# Antibody Fv design against pyrimidine/purine nucleoside phosphorylase

Target, pyrimidine/purine nucleoside phosphorylase from Halothiobacillus: MAITHNSYFDGAVQSLAFDFGNAGATVGVLAPGDHVFNLKARETMTVVAGKMFVTINDMAEFPAAAGTTFDAPEGCTLRMRCDVDTAYLCEFH

Starting heavy and light chains, each numbered sequentially: VH: QVQLQQPGAELVKPGASVKLSCKASGYIYRLSSMHWVKQRPGRGLEWIGRINLYTGKTKYNEKFKSKATLTVDKPSSTAYMQLSSLTSEDSAVYYCARRDYTYLGQSEYWGQGTTLTVSS VL: QAVVTQESALTTSPGETVTLTCRSSTGAVTIRTQTNWVQEKPDHLFTGLIGGTDDRFPGVPARFSGSLIGDKAALTITGAQTEDEAIYFCALNINDQNVFGGGTKLTVL

This is the structural model for those sequences.
Amino acid sequence: MAITHNSYFDGAVQSLAFDFGNAGATVGVLAPGDHVFNLKARETMTVVAGKMFVTINDMAEFPAAAGTTFDAPEGCTLRMRCDVDTAYLCEFH
Amino acid sequence: QVQLQQPGAELVKPGASVKLSCKASGYIYRLSSMHWVKQRPGRGLEWIGRINLYTGKTKYNEKFKSKATLTVDKPSSTAYMQLSSLTSEDSAVYYCARRDYTYLGQSEYWGQGTTLTVSS
Amino acid sequence: QAVVTQESALTTSPGETVTLTCRSSTGAVTIRTQTNWVQEKPDHLFTGLIGGTDDRFPGVPARFSGSLIGDKAALTITGAQTEDEAIYFCALNINDQNVFGGGTKLTVL
């Protein structure tokens, strides 16, 4: 399968999807801004470079610097706010 | 409510350039973009490109890279598209369309279009 | 050079459910393609309906919904009304380009 390029929010998020684990993965970059995704499946997110501030549904926002890994449950609203370009690895389940 | 103001018509001569405006109302978010779209009778819609209203970052349709230049004047919240070296093929209605991506979701608003006539 | 294909015309009646489709020449339309739908009414009146495949924009009537059906994006009007007579365009995000379909003229009789 070819590596797939995806772009979201008029180019504010750019990602490459690839075969990984059970259901695939992406590596991507968030430009500064508020990025809201409505998840269809559970995801494991690892911040690779930069820093984001994460809100899952209506829970309290928490910081995620480089090296942080967190899970986002199936069906949630995931908000990732960043003030600098922030790179990530996302694994789908 | 976001509203977009475009001039109704422009008449220009072949070989000239024209700068079309689109004045936006409302708050400008980090992820607010202005898209430009060309419509000719019976030919549907062609995407020309977009500009982020906050950062000024642009993306162009390859077909229009040498024809169109997108800019924004942030103090006036006005986006511009300059079309160069005009020919009769540039006669069309040109729309601006604003897309916002915020914590509350996404939205899209269209201008009423500017009719550009390129005529001797 | 992606080509986006829509039905050229569809006819429905008030109260019926009608589905418009949007297909890409480059492959299946997926949730990552992020389909937008826009309505054109007479005098060049454009109204955005759906973004991100299934997100209805604020103020858009609930009878409009977006989805994926097989390899295509779809716009469904549940309980069509006479004022829904219009031309409907989809736009796909393919390689960070917005690619419009040819438009579907919906007639409501």

All structures and binding changes here were predicted by computer, and none was measured experimentally.

## Contacts around target Phe9 and Asp10

Round 1 changed heavy arginine 30 to leucine and heavy tyrosine 101 to phenylalanine. Arg30 had rested on target Pro32 and Gly33, hydrogen bonded to the Cys82 backbone and formed a salt bridge with Asp83. Tyr101 had lain against target Phe9 and Asp10. The pair was predicted to be very damaging, and no reliable complex emerged. Losing the charge, the hydroxyl or both could have been responsible.

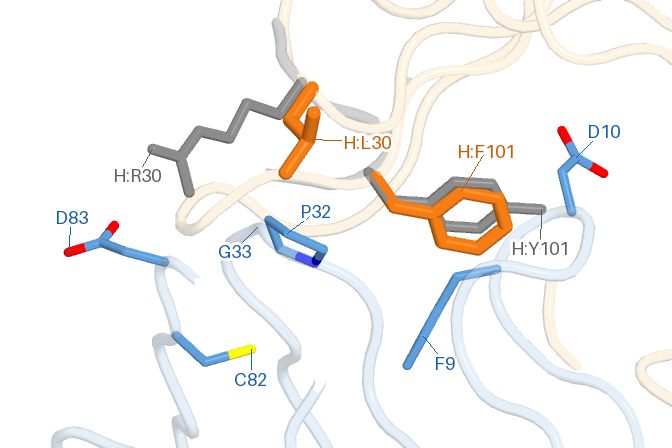
Heavy arginine 30 to leucine and tyrosine 101 to phenylalanine, overlaid on the earlier pose near target Phe9, Asp10 and Asp83, with old side chains gray, new ones orange and target residues blue. Throughout, dashed lines are the polar contacts of just the one model drawn; a bond that most other predictions lack is treated as absent in the text.

Round 2 took heavy arginine 99 to histidine and heavy tyrosine 101 to asparagine. Both had touched target Asp10, Arg99 through a salt bridge and Tyr101 through packing that extended to Phe9. Computed binding fell sharply, and the antibody could not be placed with confidence. Histidine is shorter than arginine and mostly neutral, while asparagine has no ring, so both contacts may have suffered.

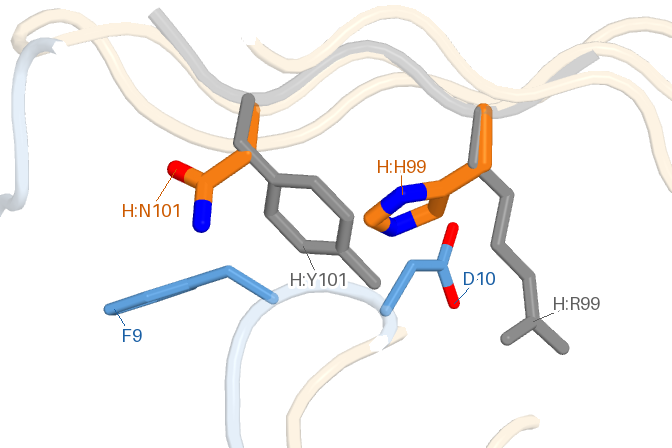
Heavy arginine 99 to histidine and tyrosine 101 to asparagine, overlaid on the earlier pose beside target Phe9 and Asp10.

In round 3, heavy tyrosine 101 to phenylalanine was paired with light aspartate 54 to isoleucine. Tyr101 had contacted target Phe9 and Asp10, and Asp54 had formed a salt bridge with target Lys40. This variant was predicted to bind far more weakly, again without a dependable pose. The missing hydroxyl was common to rounds 1 and 3, but each also removed a salt bridge, leaving the cause open.

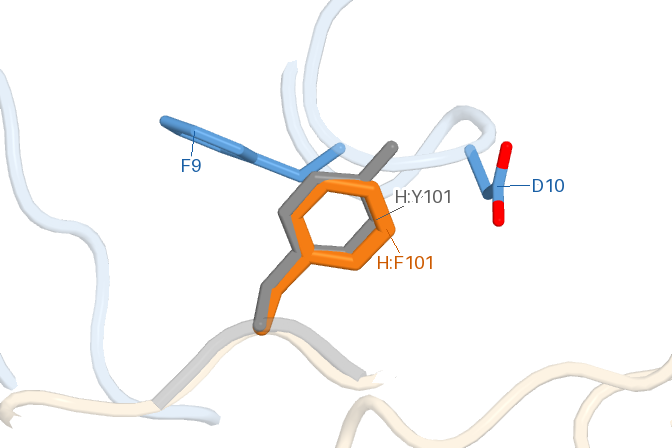
Heavy tyrosine 101 to phenylalanine, overlaid on the earlier pose beside target Phe9 and Asp10.

Round 4 changed heavy leucine 31 to asparagine and light aspartate 55 to glutamine. Leu31 had leaned on target Ala12 and His35, whereas Asp55 had only grazed target Asn38. Computed binding went up, and both substitutions entered the best design so far. Asn31 hydrogen bonded to the target Phe9 backbone, while Gln55 stayed marginal. Heavy Tyr101 gained a hydrogen bond to target Asp10 and light Gln34 gained one to the Phe9 backbone, although the Lys40 salt bridge lapsed. The richer polar network plausibly explained the gain, but neither substitution was tested alone.

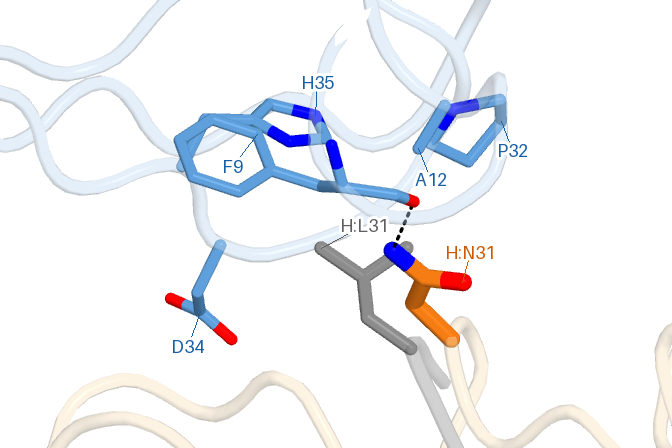
Heavy leucine 31 to asparagine among target Phe9, Ala12 and His35.

## Heavy loops near target Asp10 and Asp34

Round 5 combined heavy serine 33 to threonine with heavy tyrosine 103 to phenylalanine. Ser33 had sat against target Asp10. Tyr103, initially on target Arg79, lay against Asp34 in the best design so far. Although conservative, the pair was predicted to be highly damaging and gave no trustworthy pose. The extra methyl may have crowded Asp10, or the less polar ring may have suited Asp34 poorly.

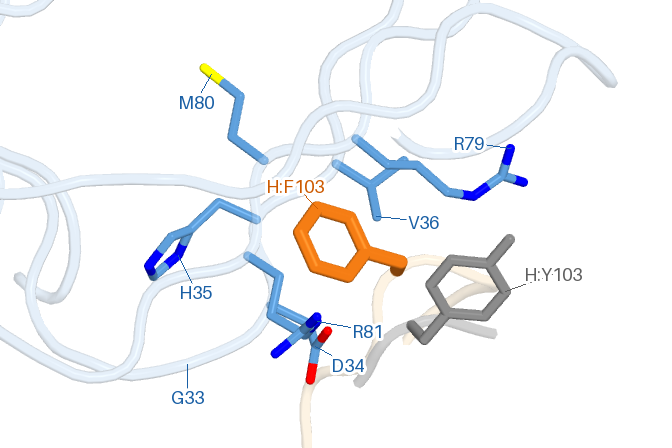
Heavy tyrosine 103 to phenylalanine, overlaid on the earlier pose near target Asp34, Val36 and Arg79.

Round 6 changed heavy asparagine 31 to methionine and heavy threonine 102 to tyrosine. Asn31 had bonded to the target Phe9 backbone, and Thr102 had merely brushed target Asp34 and Val36. Computed binding dropped steeply, with no convincing placement. Methionine cannot reproduce the amide's hydrogen bonding, and a large ring at 102 may not have fitted.

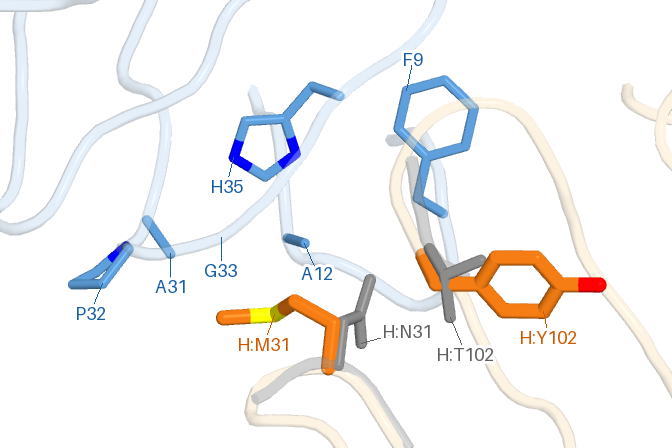
Heavy asparagine 31 to methionine and threonine 102 to tyrosine, overlaid on the earlier pose near target Phe9, Ala12 and His35.

## Light CDR1 and target Tyr8

Round 7 made one substitution, light arginine 32 to histidine, at a residue that had rested on target Tyr8. The variant was predicted to bind more tightly and became the best design so far. His32 packed against target Asn6 and Tyr8 and hydrogen bonded to Tyr8. A compact ring bearing polar nitrogens probably suited this spot better than a long, flexible cation.

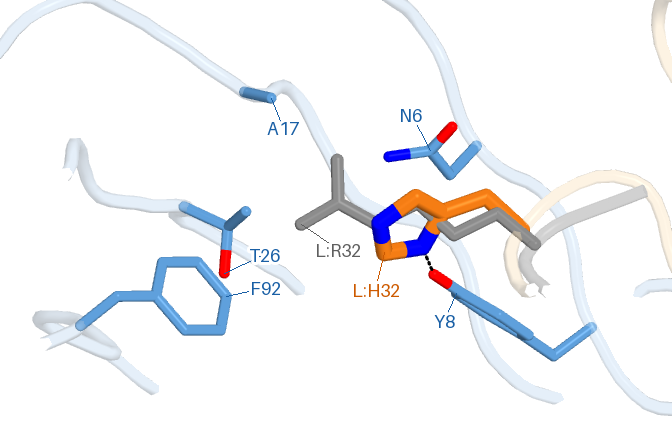
Light arginine 32 to histidine beside target Asn6 and Tyr8.

## The Asp10 pocket and the flanking contacts

Round 8 changed heavy arginine 99 to lysine and heavy tyrosine 101 to histidine. Arg99 had made a salt bridge to target Asp10, and Tyr101 had packed on Phe9 and Asp10 while hydrogen bonding to the latter. Computed binding went down. Lys99 hardly reached Asp10, and His101 kept the hydrogen bond and the Phe9 contact but no longer packed on Asp10. Positive charge alone seemed insufficient at 99, though the smaller ring at 101 may have shared the blame.

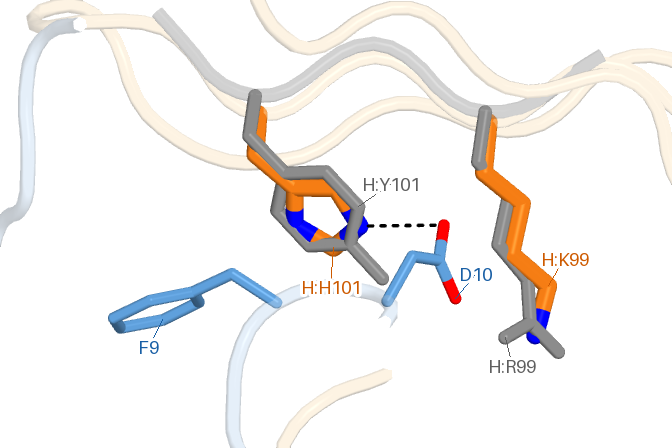
Heavy arginine 99 to lysine and tyrosine 101 to histidine beside target Phe9 and Asp10.

Round 9 paired heavy arginine 50 to leucine with heavy tyrosine 103 to serine. Arg50 had packed on target Asp10 and hydrogen bonded to its backbone, while Tyr103 had touched target Asp34. Weaker binding was predicted. Leu50 retained only the packing, and Ser103 stayed on Asp34 and bonded through its backbone to target Arg79. Heavy Ser33 gained a hydrogen bond to Asp10, but light Gln34 lost its bonds to the target Ser7 and Phe9 backbone, and light Asp96 stopped packing on Ser7. These losses suggested a shift across the interface.

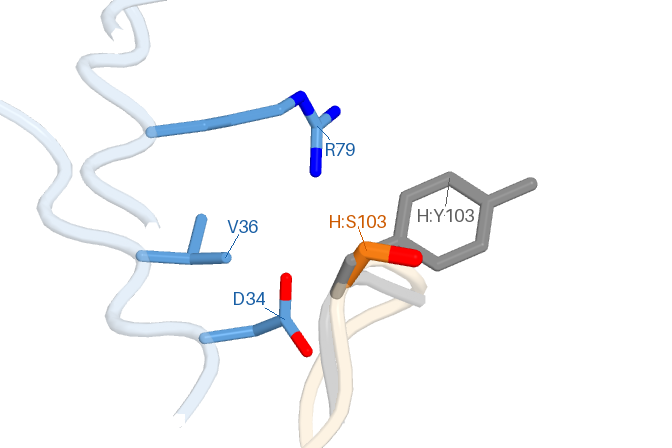
Heavy tyrosine 103 to serine near target Asp34, Val36 and Arg79.

Round 10 changed light histidine 32 to tyrosine and returned light glutamine 55 to aspartate. His32 had engaged target Asn6 and Tyr8, and Gln55 had lain at the edge of target Asn38. The combination was predicted to be damaging. Tyr32 touched only Asn6, while Asp55 hydrogen bonded to Asn38 and light Asp54 recovered its salt bridge to target Lys40. Losing the Tyr8 contacts may have outweighed both gains.

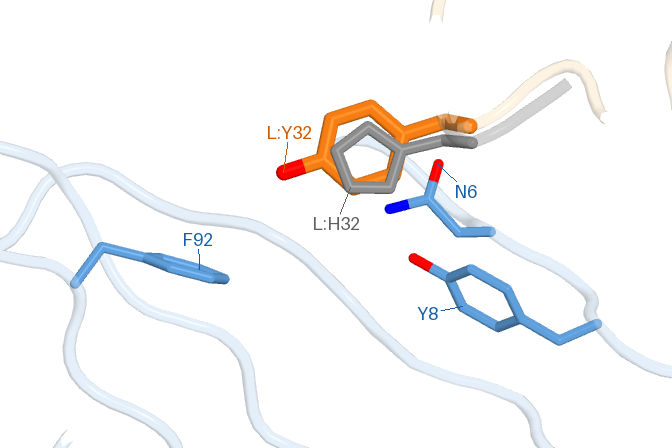
Light histidine 32 to tyrosine near target Asn6, Tyr8 and Phe92.

Round 11 took heavy arginine 30 to leucine and heavy arginine 50 to proline. Arg30 had contacted target Pro32, the Cys82 backbone and Asp83, and Arg50 had held target Asp10. Computed binding went down a long way. Leu30 kept only Pro32, and Pro50 made no lasting contact. Heavy Ser33 again bonded to Asp10, while light Gln34 lost its bond to the Phe9 backbone. Removing two cations from beside aspartates was probably costly, and proline may also have strained the backbone.

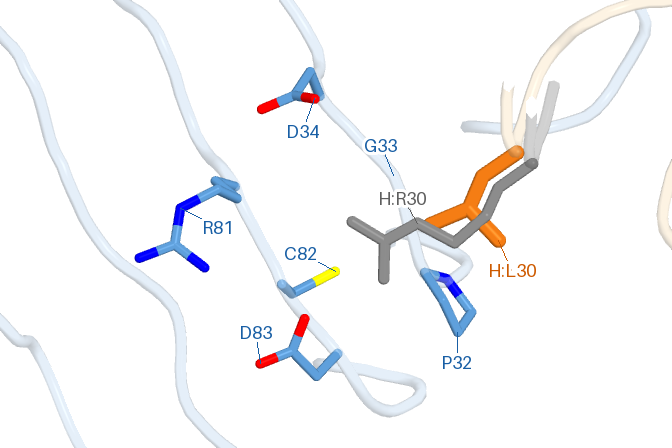
Heavy arginine 30 to leucine beside target Pro32, Cys82 and Asp83.

## Heavy CDR3 and its neighbors

Round 12 changed only heavy tyrosine 103 to leucine, at the contact with target Asp34. The design was predicted to bind much more weakly. Leu103 nevertheless packed on target Asp34 and Arg79 and bonded through its backbone to Arg79, and heavy Ser33 gained a hydrogen bond to Asp10. The contacts did not explain the drop, though a purely hydrophobic side chain may be a poor partner for two charged residues.

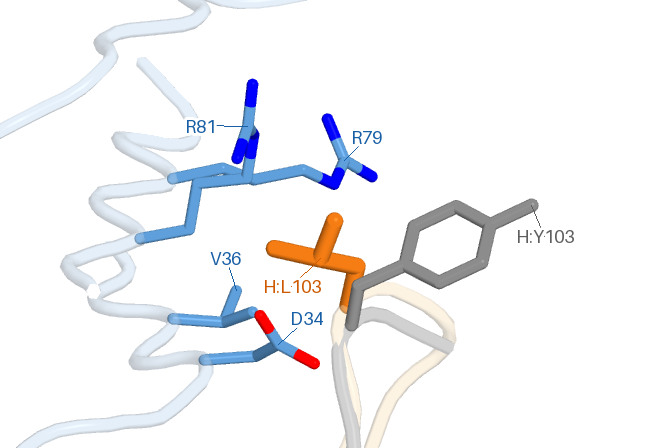
Heavy tyrosine 103 to leucine among target Asp34, Arg79 and Arg81.

Round 13 combined heavy tyrosine 103 to glutamine with light asparagine 98 to lysine. Tyr103 had rested on target Asp34, while Asn98 had no persistent partner on the target. The pair was predicted to be tolerated, with binding about unchanged, and was not carried forward. Gln103 kept the Asp34 contact and made the backbone bond to Arg79, Lys98 remained unengaged, and heavy Arg99 lost its salt bridge to Asp10. The contrast with leucine suggested that polarity mattered more than a ring at 103.

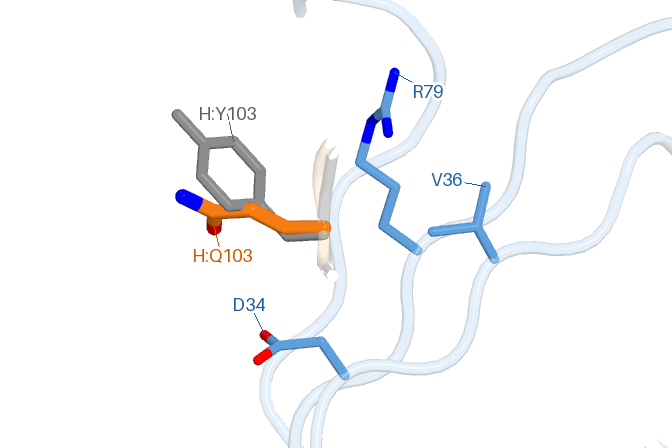
Heavy tyrosine 103 to glutamine near target Asp34, Val36 and Arg79.

Round 14 changed heavy tyrosine 101 to asparagine and light glutamine 34 to tyrosine. Tyr101 had engaged target Phe9 and Asp10. Gln34 had packed on target Tyr8 and hydrogen bonded to the backbone of Ser7 and Phe9. A large loss of binding was predicted. Both new residues touched Phe9, and Asn101 bonded to the target Asp34 backbone instead of Asp10. Heavy Asn31 and light Asn93 also lost their bonds to the target backbone. New packing by heavy Gln106 on Phe9 and light His32 on Phe92, plus the restored Lys40 salt bridge, apparently could not replace that network.

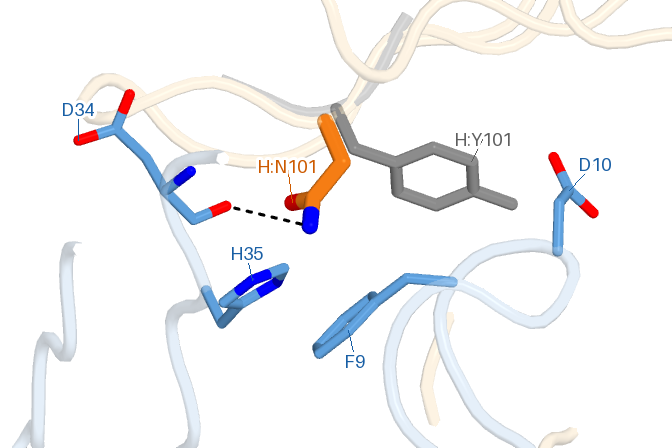
Heavy tyrosine 101 to asparagine near target Phe9, Asp10 and Asp34.

## Heavy CDR2 and the rim of the site

Round 15 tested heavy arginine 50 to tyrosine alone. Arg50 had packed against target Asp10 and bonded to its backbone. Computed binding declined. Tyr50 reproduced both contacts, and heavy Ser33 added a hydrogen bond to Asp10, so no lost contact accounted for the result. Positive charge near the aspartate may have mattered, which would also fit the leucine and proline variants.

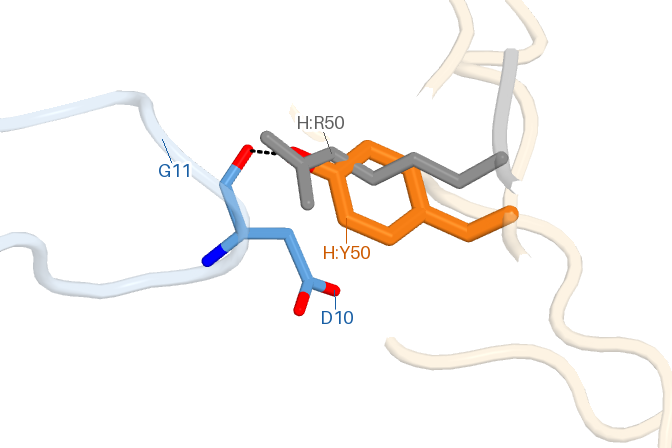
Heavy arginine 50 to tyrosine beside target Asp10 and Gly11.

Round 16 changed heavy tyrosine 103 to arginine and light isoleucine 31 to tyrosine. Tyr103 had lain on target Asp34, and Ile31 had scarcely reached target Lys40. The pair was predicted to be advantageous, and both were kept in the best design so far. Arg103 packed on Asp34 and bonded through its backbone to target Arg79, despite the nearby like charge. Tyr31 packed on Lys40, and light Asp54 regained its salt bridge there. Arginine may have complemented the acidic Asp34 while the ring steadied the lysine, but their shares could not be separated.

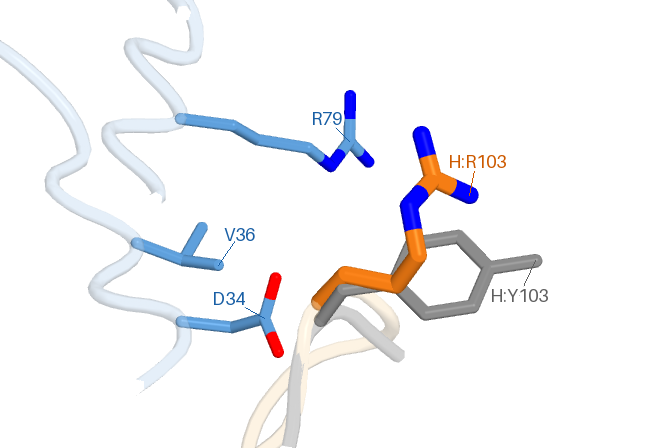
Heavy tyrosine 103 to arginine near target Asp34, Val36 and Arg79.

Round 17 changed heavy asparagine 31 to tyrosine, replacing the amide that had bonded to the target Phe9 backbone. This was predicted to be severely damaging. Tyr31 packed on target Ala12 and His35 and bonded to the Pro32 backbone instead, and light His32 picked up packing on Tyr8. Heavy Arg30 lost its Gly33 contact and its Asp83 salt bridge, while heavy Arg103 moved away from Arg79. The bulky ring probably displaced its neighbor as well as giving up the Phe9 bond.

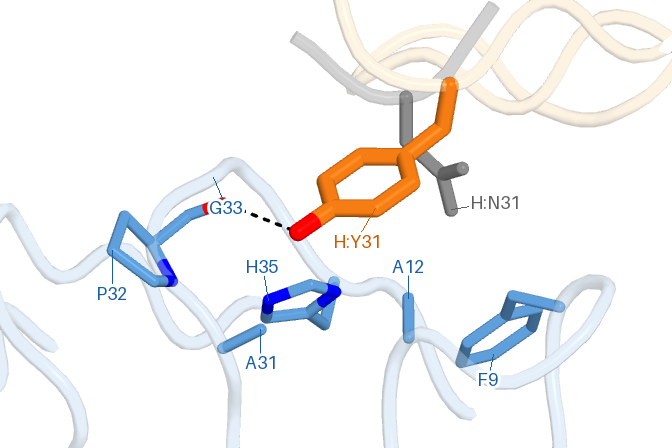
Heavy asparagine 31 to tyrosine among target Phe9, Ala12, Pro32 and His35.

## The interface as a whole

The best design overall came from round 16: VH: QVQLQQPGAELVKPGASVKLSCKASGYIYRNSSMHWVKQRPGRGLEWIGRINLYTGKTKYNEKFKSKATLTVDKPSSTAYMQLSSLTSEDSAVYYCARRDYTRLGQSEYWGQGTTLTVSS VL: QAVVTQESALTTSPGETVTLTCRSSTGAVTYHTQTNWVQEKPDHLFTGLIGGTDQRFPGVPARFSGSLIGDKAALTITGAQTEDEAIYFCALNINDQNVFGGGTKLTVL

It carried heavy Asn31 and Arg103 with light Tyr31, His32 and Gln55, the last now hydrogen bonded to target Asn38. It was predicted to bind far more tightly than the starting design, with a confidently modelled interface.

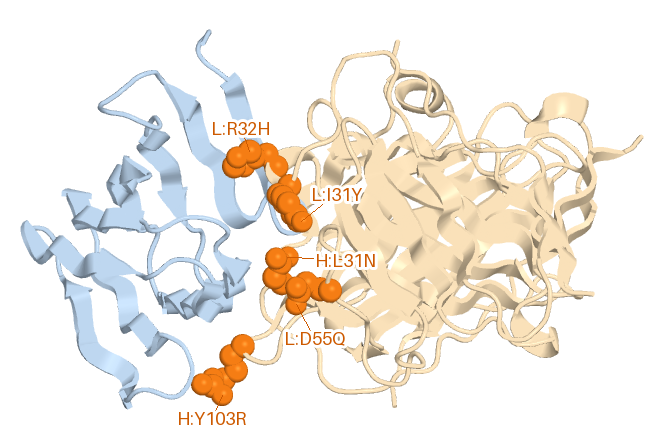
The final complex, with the target pale blue, the antibody pale orange and side chains that differ from the start as orange spheres.

The predictions favored a polar grip on target residues 6 to 10. Asp10 was the center, surrounded by heavy Ser33, His35, Arg50, Arg99 and Tyr101. Arginine was preferred at 50, and every variant replacing Arg99 or Tyr101 fared worse, though always with a second substitution present. The nearby target backbone was best served by small or slender polar side chains at heavy Asn31, light Gln34 and light Asn93. Light Asp96 bonded to target Ser7, and histidine at light 32 suited Tyr8.

At the rim, the predictions favored heavy Arg30 opposite target Asp83, light Tyr31 and Asp54 around target Lys40, and a long polar side chain at heavy 103 beside target Asp34. They argued against bulk at heavy 31, purely hydrophobic residues at heavy 103, and trading the polar contacts around Asp10 for extra packing.